# A helical minibinder against a Leucothrix PIN domain nuclease

Target, a PIN domain nuclease from Leucothrix: MLLVESNIFIYAILPEHKKLLNWLVKQHFAVAETTLVEVLGFHRLPAEDAQSLEHLFNIATILPMSRAIVDQAIALRQQRKMSLGDSLIAATALDHGISLVTRNTSDFEWIESLVFEDVSHFFEN

Starting binder: MKTLKEKVEIITEKYKKLKKKLDRLLKNEATKEEAKDFYEEVYENYSKVESEIVKDIKEKGSEKYLDRVKKFFLVFIQARNLYLKYKKEQ

All structures and binding changes described here were computed by structure prediction, not measured.

## The edges of the binding face

The first mutant carried Tyr39→Gln, Glu50→Asp, Phe76→Leu and Asn81→His. The old residues had touched, respectively, target Glu48, His55 with Asn58, His55, and Ile13 with Pro15. According to the model, the mutations increased binding, and this became the running best. His81 kept a hydrogen bond to the target's Ile13 backbone and lay against both Leu14 and Pro15. The other three lost contact, so the ring's broader fit may have helped.

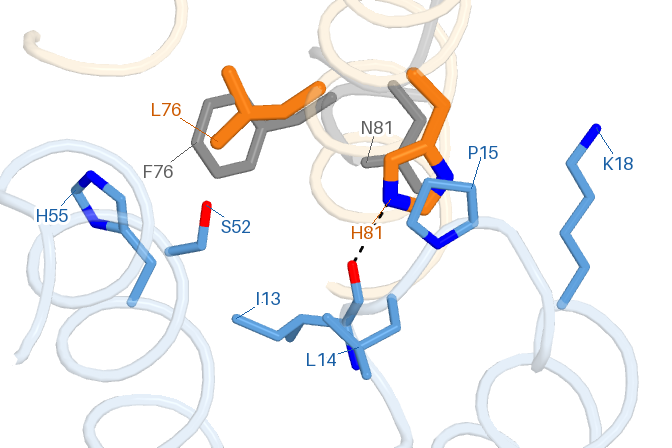
Asn81→His and Phe76→Leu near target Ile13, Pro15 and His55, with old side chains gray, new ones orange and target residues blue. Only one of the repeated predictions is pictured each time, with dashes for its possible hydrogen bonds; only those that persist from model to model count as bonds in the text.

Next came Tyr43→Lys, Val49→Ala, Leu74→Val and His81→Asn. Tyr43 had rested on target Gln51, Leu74 on Leu21 and Val25, and His81 on Ile13 through Pro15; Val49 had no lasting partner. The binder's predicted grip loosened greatly. Lys43 only grazed target Gln51, Asn81 lost Leu14, and Val74 fell short of Leu21, plausibly leaving a hydrophobic patch underfilled.

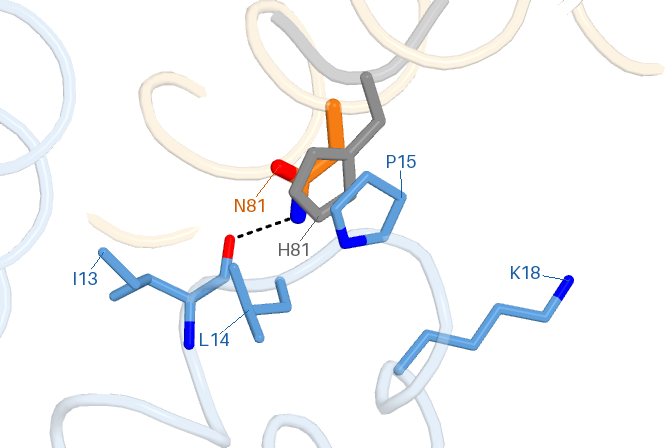
His81→Asn beside target Ile13, Leu14 and Pro15.

## The hydrophobic center and target His55

The third mutant combined Tyr46→Trp, Ser51→Glu, Phe73→Tyr and Leu74→Lys. Tyr46 had leaned on target His55, and Ser51 had brushed Asn58. Phe73 had nestled among target Leu21, His55, Leu56 and Ile59, next to Leu74. In predicted binding, this was a large step backward, and no reliable complex emerged. Placing a charged lysine against target Leu21 and Val25 was one plausible cost.

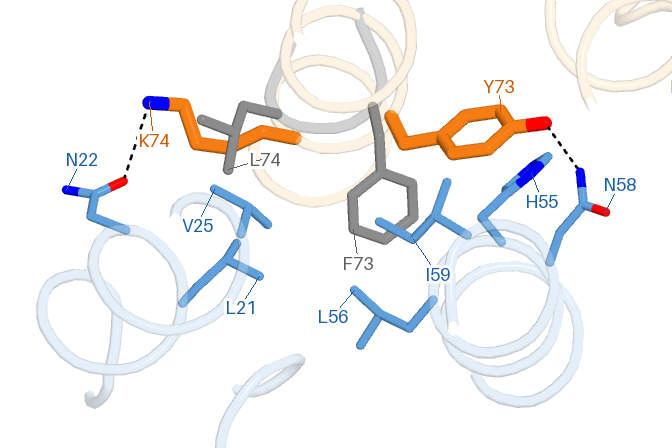
Phe73→Tyr and Leu74→Lys near target Leu21, Val25, His55 and Leu56.

Tyr43→Phe, Asp50→Tyr, Lys71→Glu and Tyr86→Val followed. Of the old residues, only Tyr43 had a steady partner, target Gln51. The model indicated decreased binding. Phe43 touched target Glu48 as well as Gln51, and the other three stayed clear, so the contacts did not explain the loss.

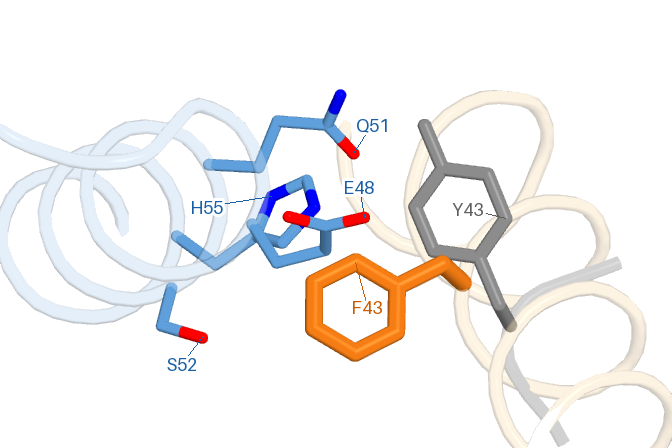
Tyr43→Phe near target Glu48 and Gln51.

The binder was then altered by Tyr46→Phe, Val54→Ile, Leu76→Asn and Ile77→Val. Tyr46 and, faintly, Leu76 had met target His55, Val54 had skimmed Asn58 and Ile59, and Ile77 had touched Leu21. Its modelled grip slackened sharply. Phe46 added target Gln51, Ile54 met Asn58, Asn76 hydrogen-bonded to Gln51, and Val77 retained Leu21. However, binder Val69 and Phe73 left target Ile59, suggesting that new polar contacts could not repay lost hydrophobic ones.

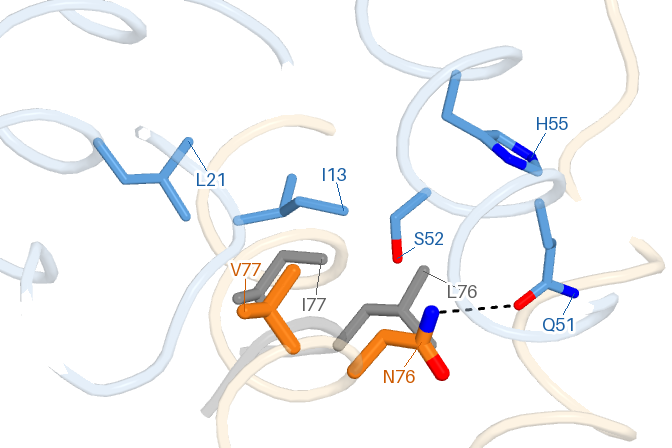
Ile77→Val and Leu76→Asn near target Leu21, Gln51 and His55.

Another mutant carried Gln39→Arg, Val54→Ala, Leu66→Met and Phe73→Trp. Gln39 had grazed target Glu48, and Val54 and Leu66 had grazed Ile59, whereas Phe73 sat at the center. For predicted binding, this was a major setback, with no dependable placement of the binder. The larger indole may not have fitted between target Leu21, His55, Leu56 and Ile59.

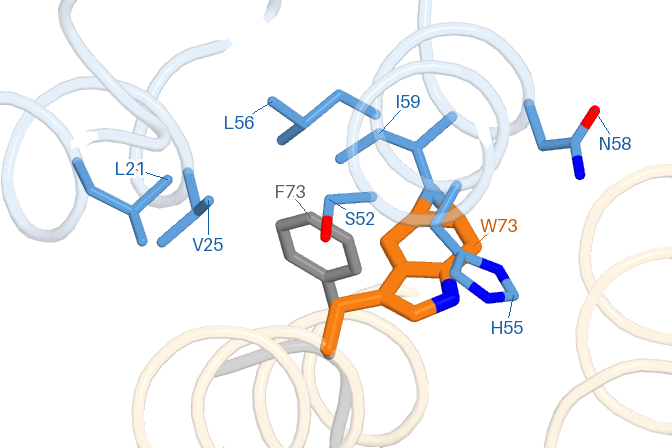
Phe73→Trp among target Leu21, His55, Leu56 and Ile59.

## The acidic patch and neighboring loops

Lys20→Glu, Arg80→Lys, His81→Asn and Tyr86→Val were tried together. Arg80 had touched target Glu48, formed a salt bridge with Asp49 and hydrogen-bonded to Ser52. His81 had lined the Leu14–Pro15 loop, while Lys20 and Tyr86 had no steady contacts. According to the model, binding was essentially unaffected. Lys80 preserved only the salt bridge and Asn81 only the contact with target Pro15, suggesting that the positive charge mattered more than the surrounding hydrogen bonds.

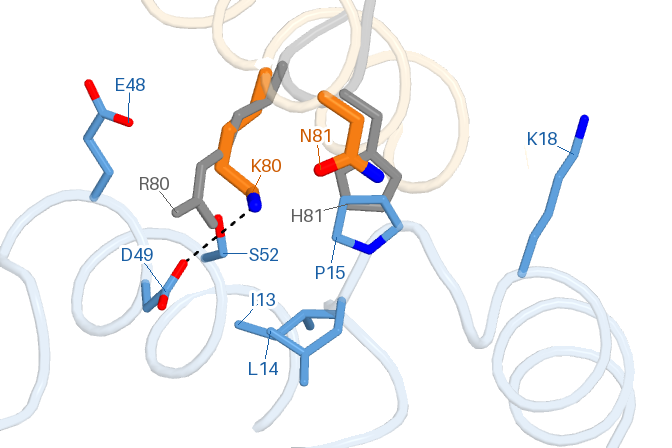
Arg80→Lys and His81→Asn near target Asp49, Ser52 and Pro15.

The eighth mutant brought Gln39→Arg, Tyr46→Phe, Leu76→Phe and His81→Asn, changing residues beside target Glu48, His55, His55 again and the Pro15 loop, respectively. The predicted grip stayed about as it was, and the running best stood. Arg39 paired with target Glu48, Phe46 held His55, and Phe76 covered Ser52 and His55, perhaps offsetting the reduced reach of Asn81. These tolerated residues were thus unlikely to explain the earlier losses on their own.

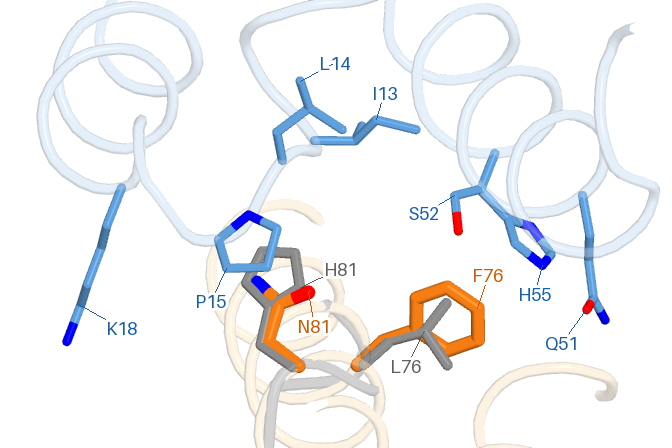
His81→Asn and Leu76→Phe near target Pro15, Ser52 and His55.

Lys58→Gln, Leu66→Val, Leu76→Ala and Leu84→Phe came next. Lys58 had hydrogen-bonded to the backbone of target Asn58 and Ala60, and the leucines had met Ile59, His55 and Pro15, the first two only lightly. In computed binding, this fell far behind the running best and gave no trustworthy pose. Lysine's long, charged side chain suits exposed carbonyls at a helix end, and glutamine may have substituted poorly.

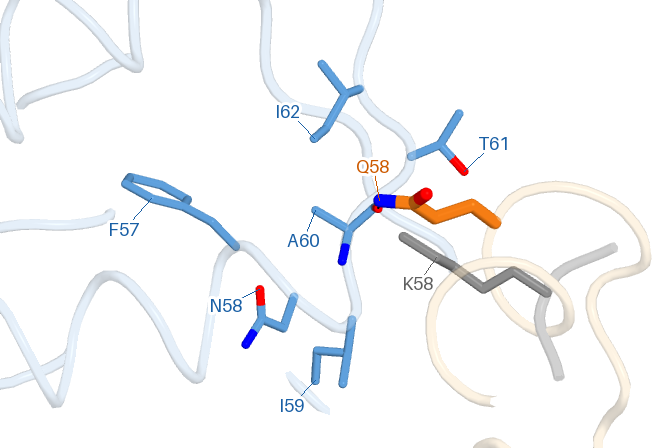
Lys58→Gln beside target Asn58, Ile59 and Ala60.

## Around target Leu21 and Val25

The tenth mutant carried Lys70→Ile, Leu74→Met, Leu76→Thr and His81→Trp. Lys70 had hydrogen-bonded to the backbone of target Val25 and Gln27 while lying across Val25 and Ile59. Leu74 had covered target Leu21 and Val25, Leu76 had brushed His55, and His81 had lined the Pro15 loop. The model predicted much weaker binding. Met74 kept its partners, Thr76 hydrogen-bonded to target His55, and Trp81 spread to Lys18 and Leu21. Yet Ile70 lost the backbone bonds, the binder shifted, and Phe73 left target Leu21 and Leu56. Added bulk at the edge may have unseated the center.

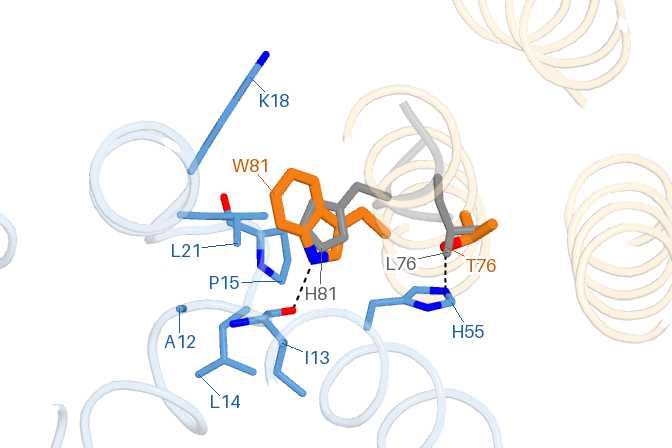
His81→Trp and Leu76→Thr near target Pro15, Lys18, Leu21 and His55.

The binder next received Tyr43→Glu, Lys58→Pro, Leu74→Met and Leu84→Ile, replacing residues that had touched target Gln51, the Asn58 and Ala60 backbone, Leu21 with Val25, and Pro15, respectively. Its expected hold weakened markedly. Met74 again kept its partners, but Glu43 made only glancing contact, and Pro58 and Ile84 made no steady contact. Proline cannot donate lysine's hydrogen bonds and may also have distorted the helix.

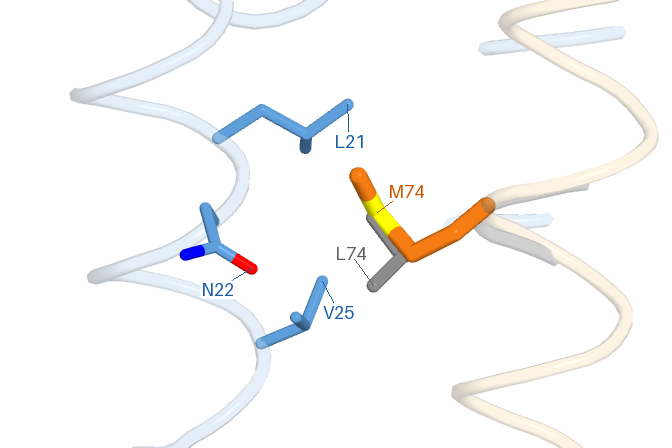
Leu74→Met beside target Leu21 and Val25.

Gln39→Arg, Tyr46→Met, Leu74→Arg and Arg80→Trp followed. The old residues had adjoined target Glu48, His55, Leu21 with Val25, and Asp49 with Ser52, respectively. In predicted binding, this was a steep decline, and the model could not settle on a complex. Two swaps seemed chemically mismatched: Arg74 brought charge to a hydrophobic patch, and Trp80 removed it from an acidic one.

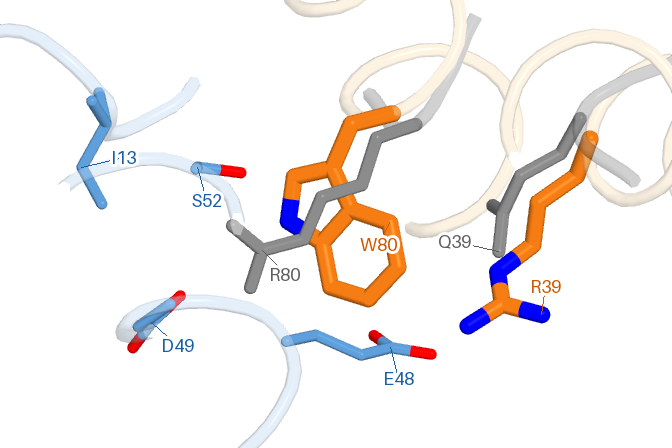
Arg80→Trp and Gln39→Arg near target Glu48, Asp49 and Ser52, with the mutant laid onto the earlier design's pose.

The next set was Gln39→Arg, Leu66→Lys, Leu74→Tyr and His81→Phe. Gln39 and Leu66 had skimmed target Glu48 and Ile59, Leu74 had covered Leu21 and Val25, and His81 had bonded to the Ile13 backbone. According to the model, binding dropped severely, leaving the pose uncertain. Tyr74 may have crowded its site, and Phe81 offered no side-chain hydrogen bond donor.

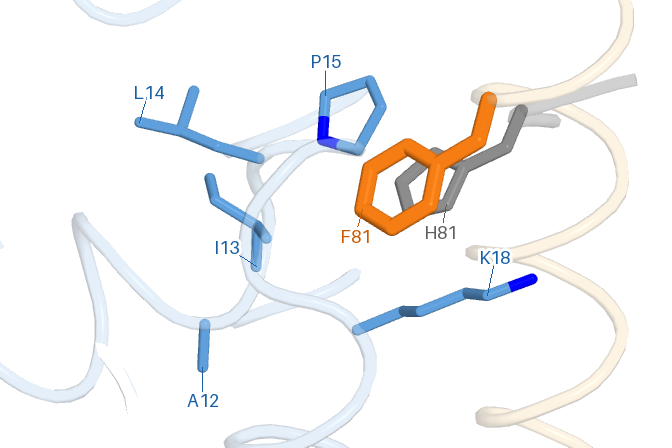
His81→Phe beside target Ile13, Leu14 and Pro15.

## Between target Ser52 and Gln27

The binder was then altered by Tyr43→Lys, Phe73→Tyr, Leu76→Tyr and Leu84→Phe. Tyr43 had rested on target Gln51, Phe73 had filled the central site, Leu76 had grazed His55, and Leu84 had touched Pro15. The predicted grip tightened, making this the running best. Tyr73 retained phenylalanine's partners and hydrogen-bonded to the backbone of target Ser52. Tyr76 also bonded to Ser52 and lay against it and His55. Lys43 and Phe84 made only marginal contact, so the tyrosines probably helped by adding polar bonds while preserving packing. Tyr73's earlier poor showing may therefore have reflected the accompanying mutations.

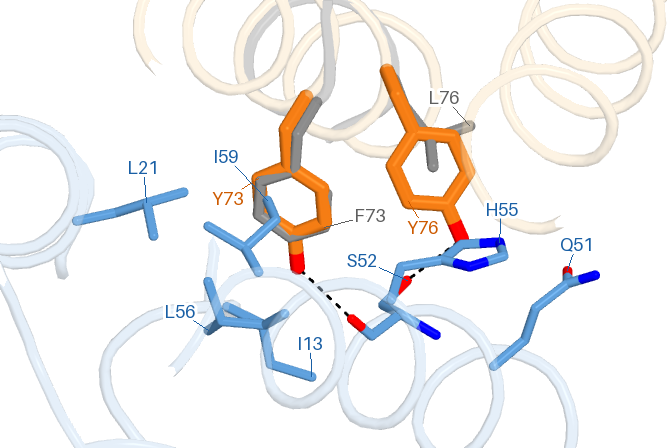
Phe73→Tyr and Leu76→Tyr near target Ser52, His55 and Leu56.

This design received Lys43→His, Lys70→Phe, Tyr73→Val and His81→Tyr. Lys43 had brushed target Glu48 and Gln51, Lys70 and His81 had bonded to target backbone, and Tyr73 had occupied the center. In modelled binding, the mutant was far behind the running best and had no convincing pose. Val73 probably left a cavity, while Phe70 could not reproduce lysine's hydrogen bonds.

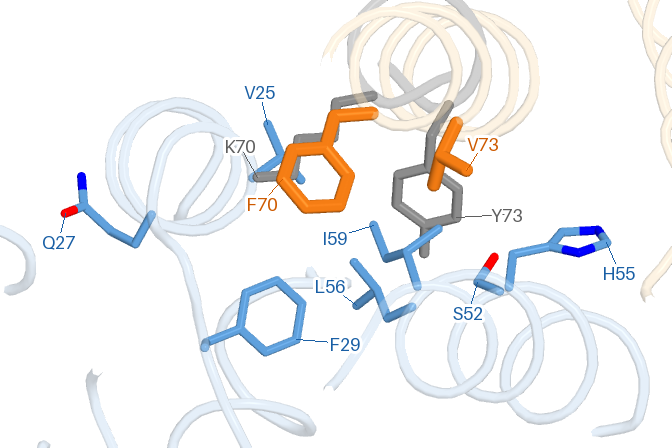
Tyr73→Val and Lys70→Phe near target Val25, Gln27, His55 and Ile59.

Lys43→Tyr, Tyr46→His, Ser47→Met and Lys70→Ile were also tried. Lys43 and Ser47 had skimmed target Gln51, Tyr46 had leaned on His55, and Lys70 had gripped the Val25 and Gln27 backbone. The model predicted a large decrease in binding and found no reliable arrangement. Losing Lys70's amino group was again a plausible cause, although His46 might also have packed less well.

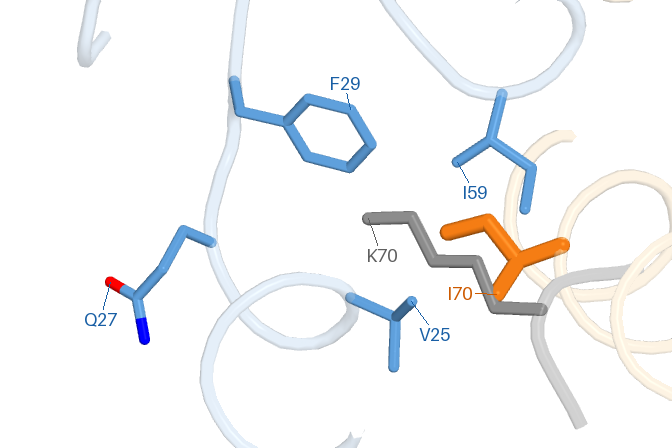
Lys70→Ile near target Val25, Gln27 and Ile59.

## The interface as a whole

The best design overall was the fourteenth mutant: MKTLKEKVEIITEKYKKLKKKLDRLLKNEATKEEAKDFQEEVKENYSKVDSEIVKDIKEKGSEKYLDRVKKFYLVYIQARHLYFKYKKEQ

It differed from the start by Tyr39→Gln, Tyr43→Lys, Glu50→Asp, Phe73→Tyr, Phe76→Tyr, Asn81→His and Leu84→Phe, and had better predicted binding and a confidently modelled interface. Here Asp50, initially without a steady partner, hydrogen-bonded to target His55 and Asn58.

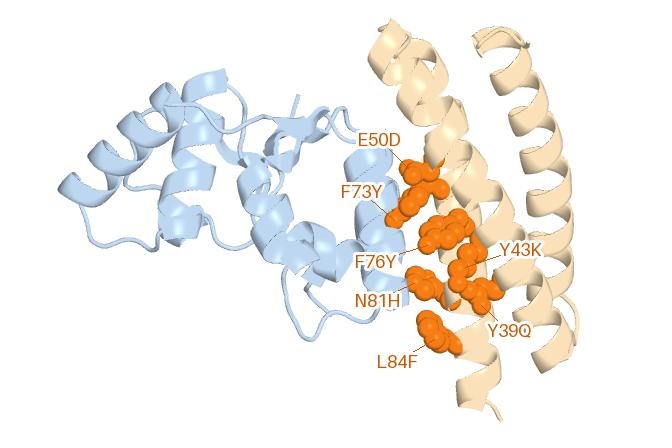
The final complex, with the target pale blue, the binder pale orange and side chains that differ from the start as orange spheres.

Because mutations always came in groups, preferences at single positions remained inferences. The predictions favored phenylalanine or tyrosine at binder position 73, among target Leu21, His55, Leu56 and Ile59, supported by Leu74 and Ile77 over Leu21. They favored similar rings at binder positions 46 and 76 against target His55, with Tyr73 and Tyr76 also bonding to Ser52. Around this center, they favored binder Lys58 and Lys70 for the target's exposed backbone, a positive residue at 80 for target Asp49, and histidine at 81, where asparagine was tolerated.

The changes to avoid were those seen only in mutants with much weaker predicted binding: replacing binder Leu74, Lys58 or Lys70, placing tryptophan or valine at 73, removing the charge at 80, shrinking 76, or putting a large aromatic at 81.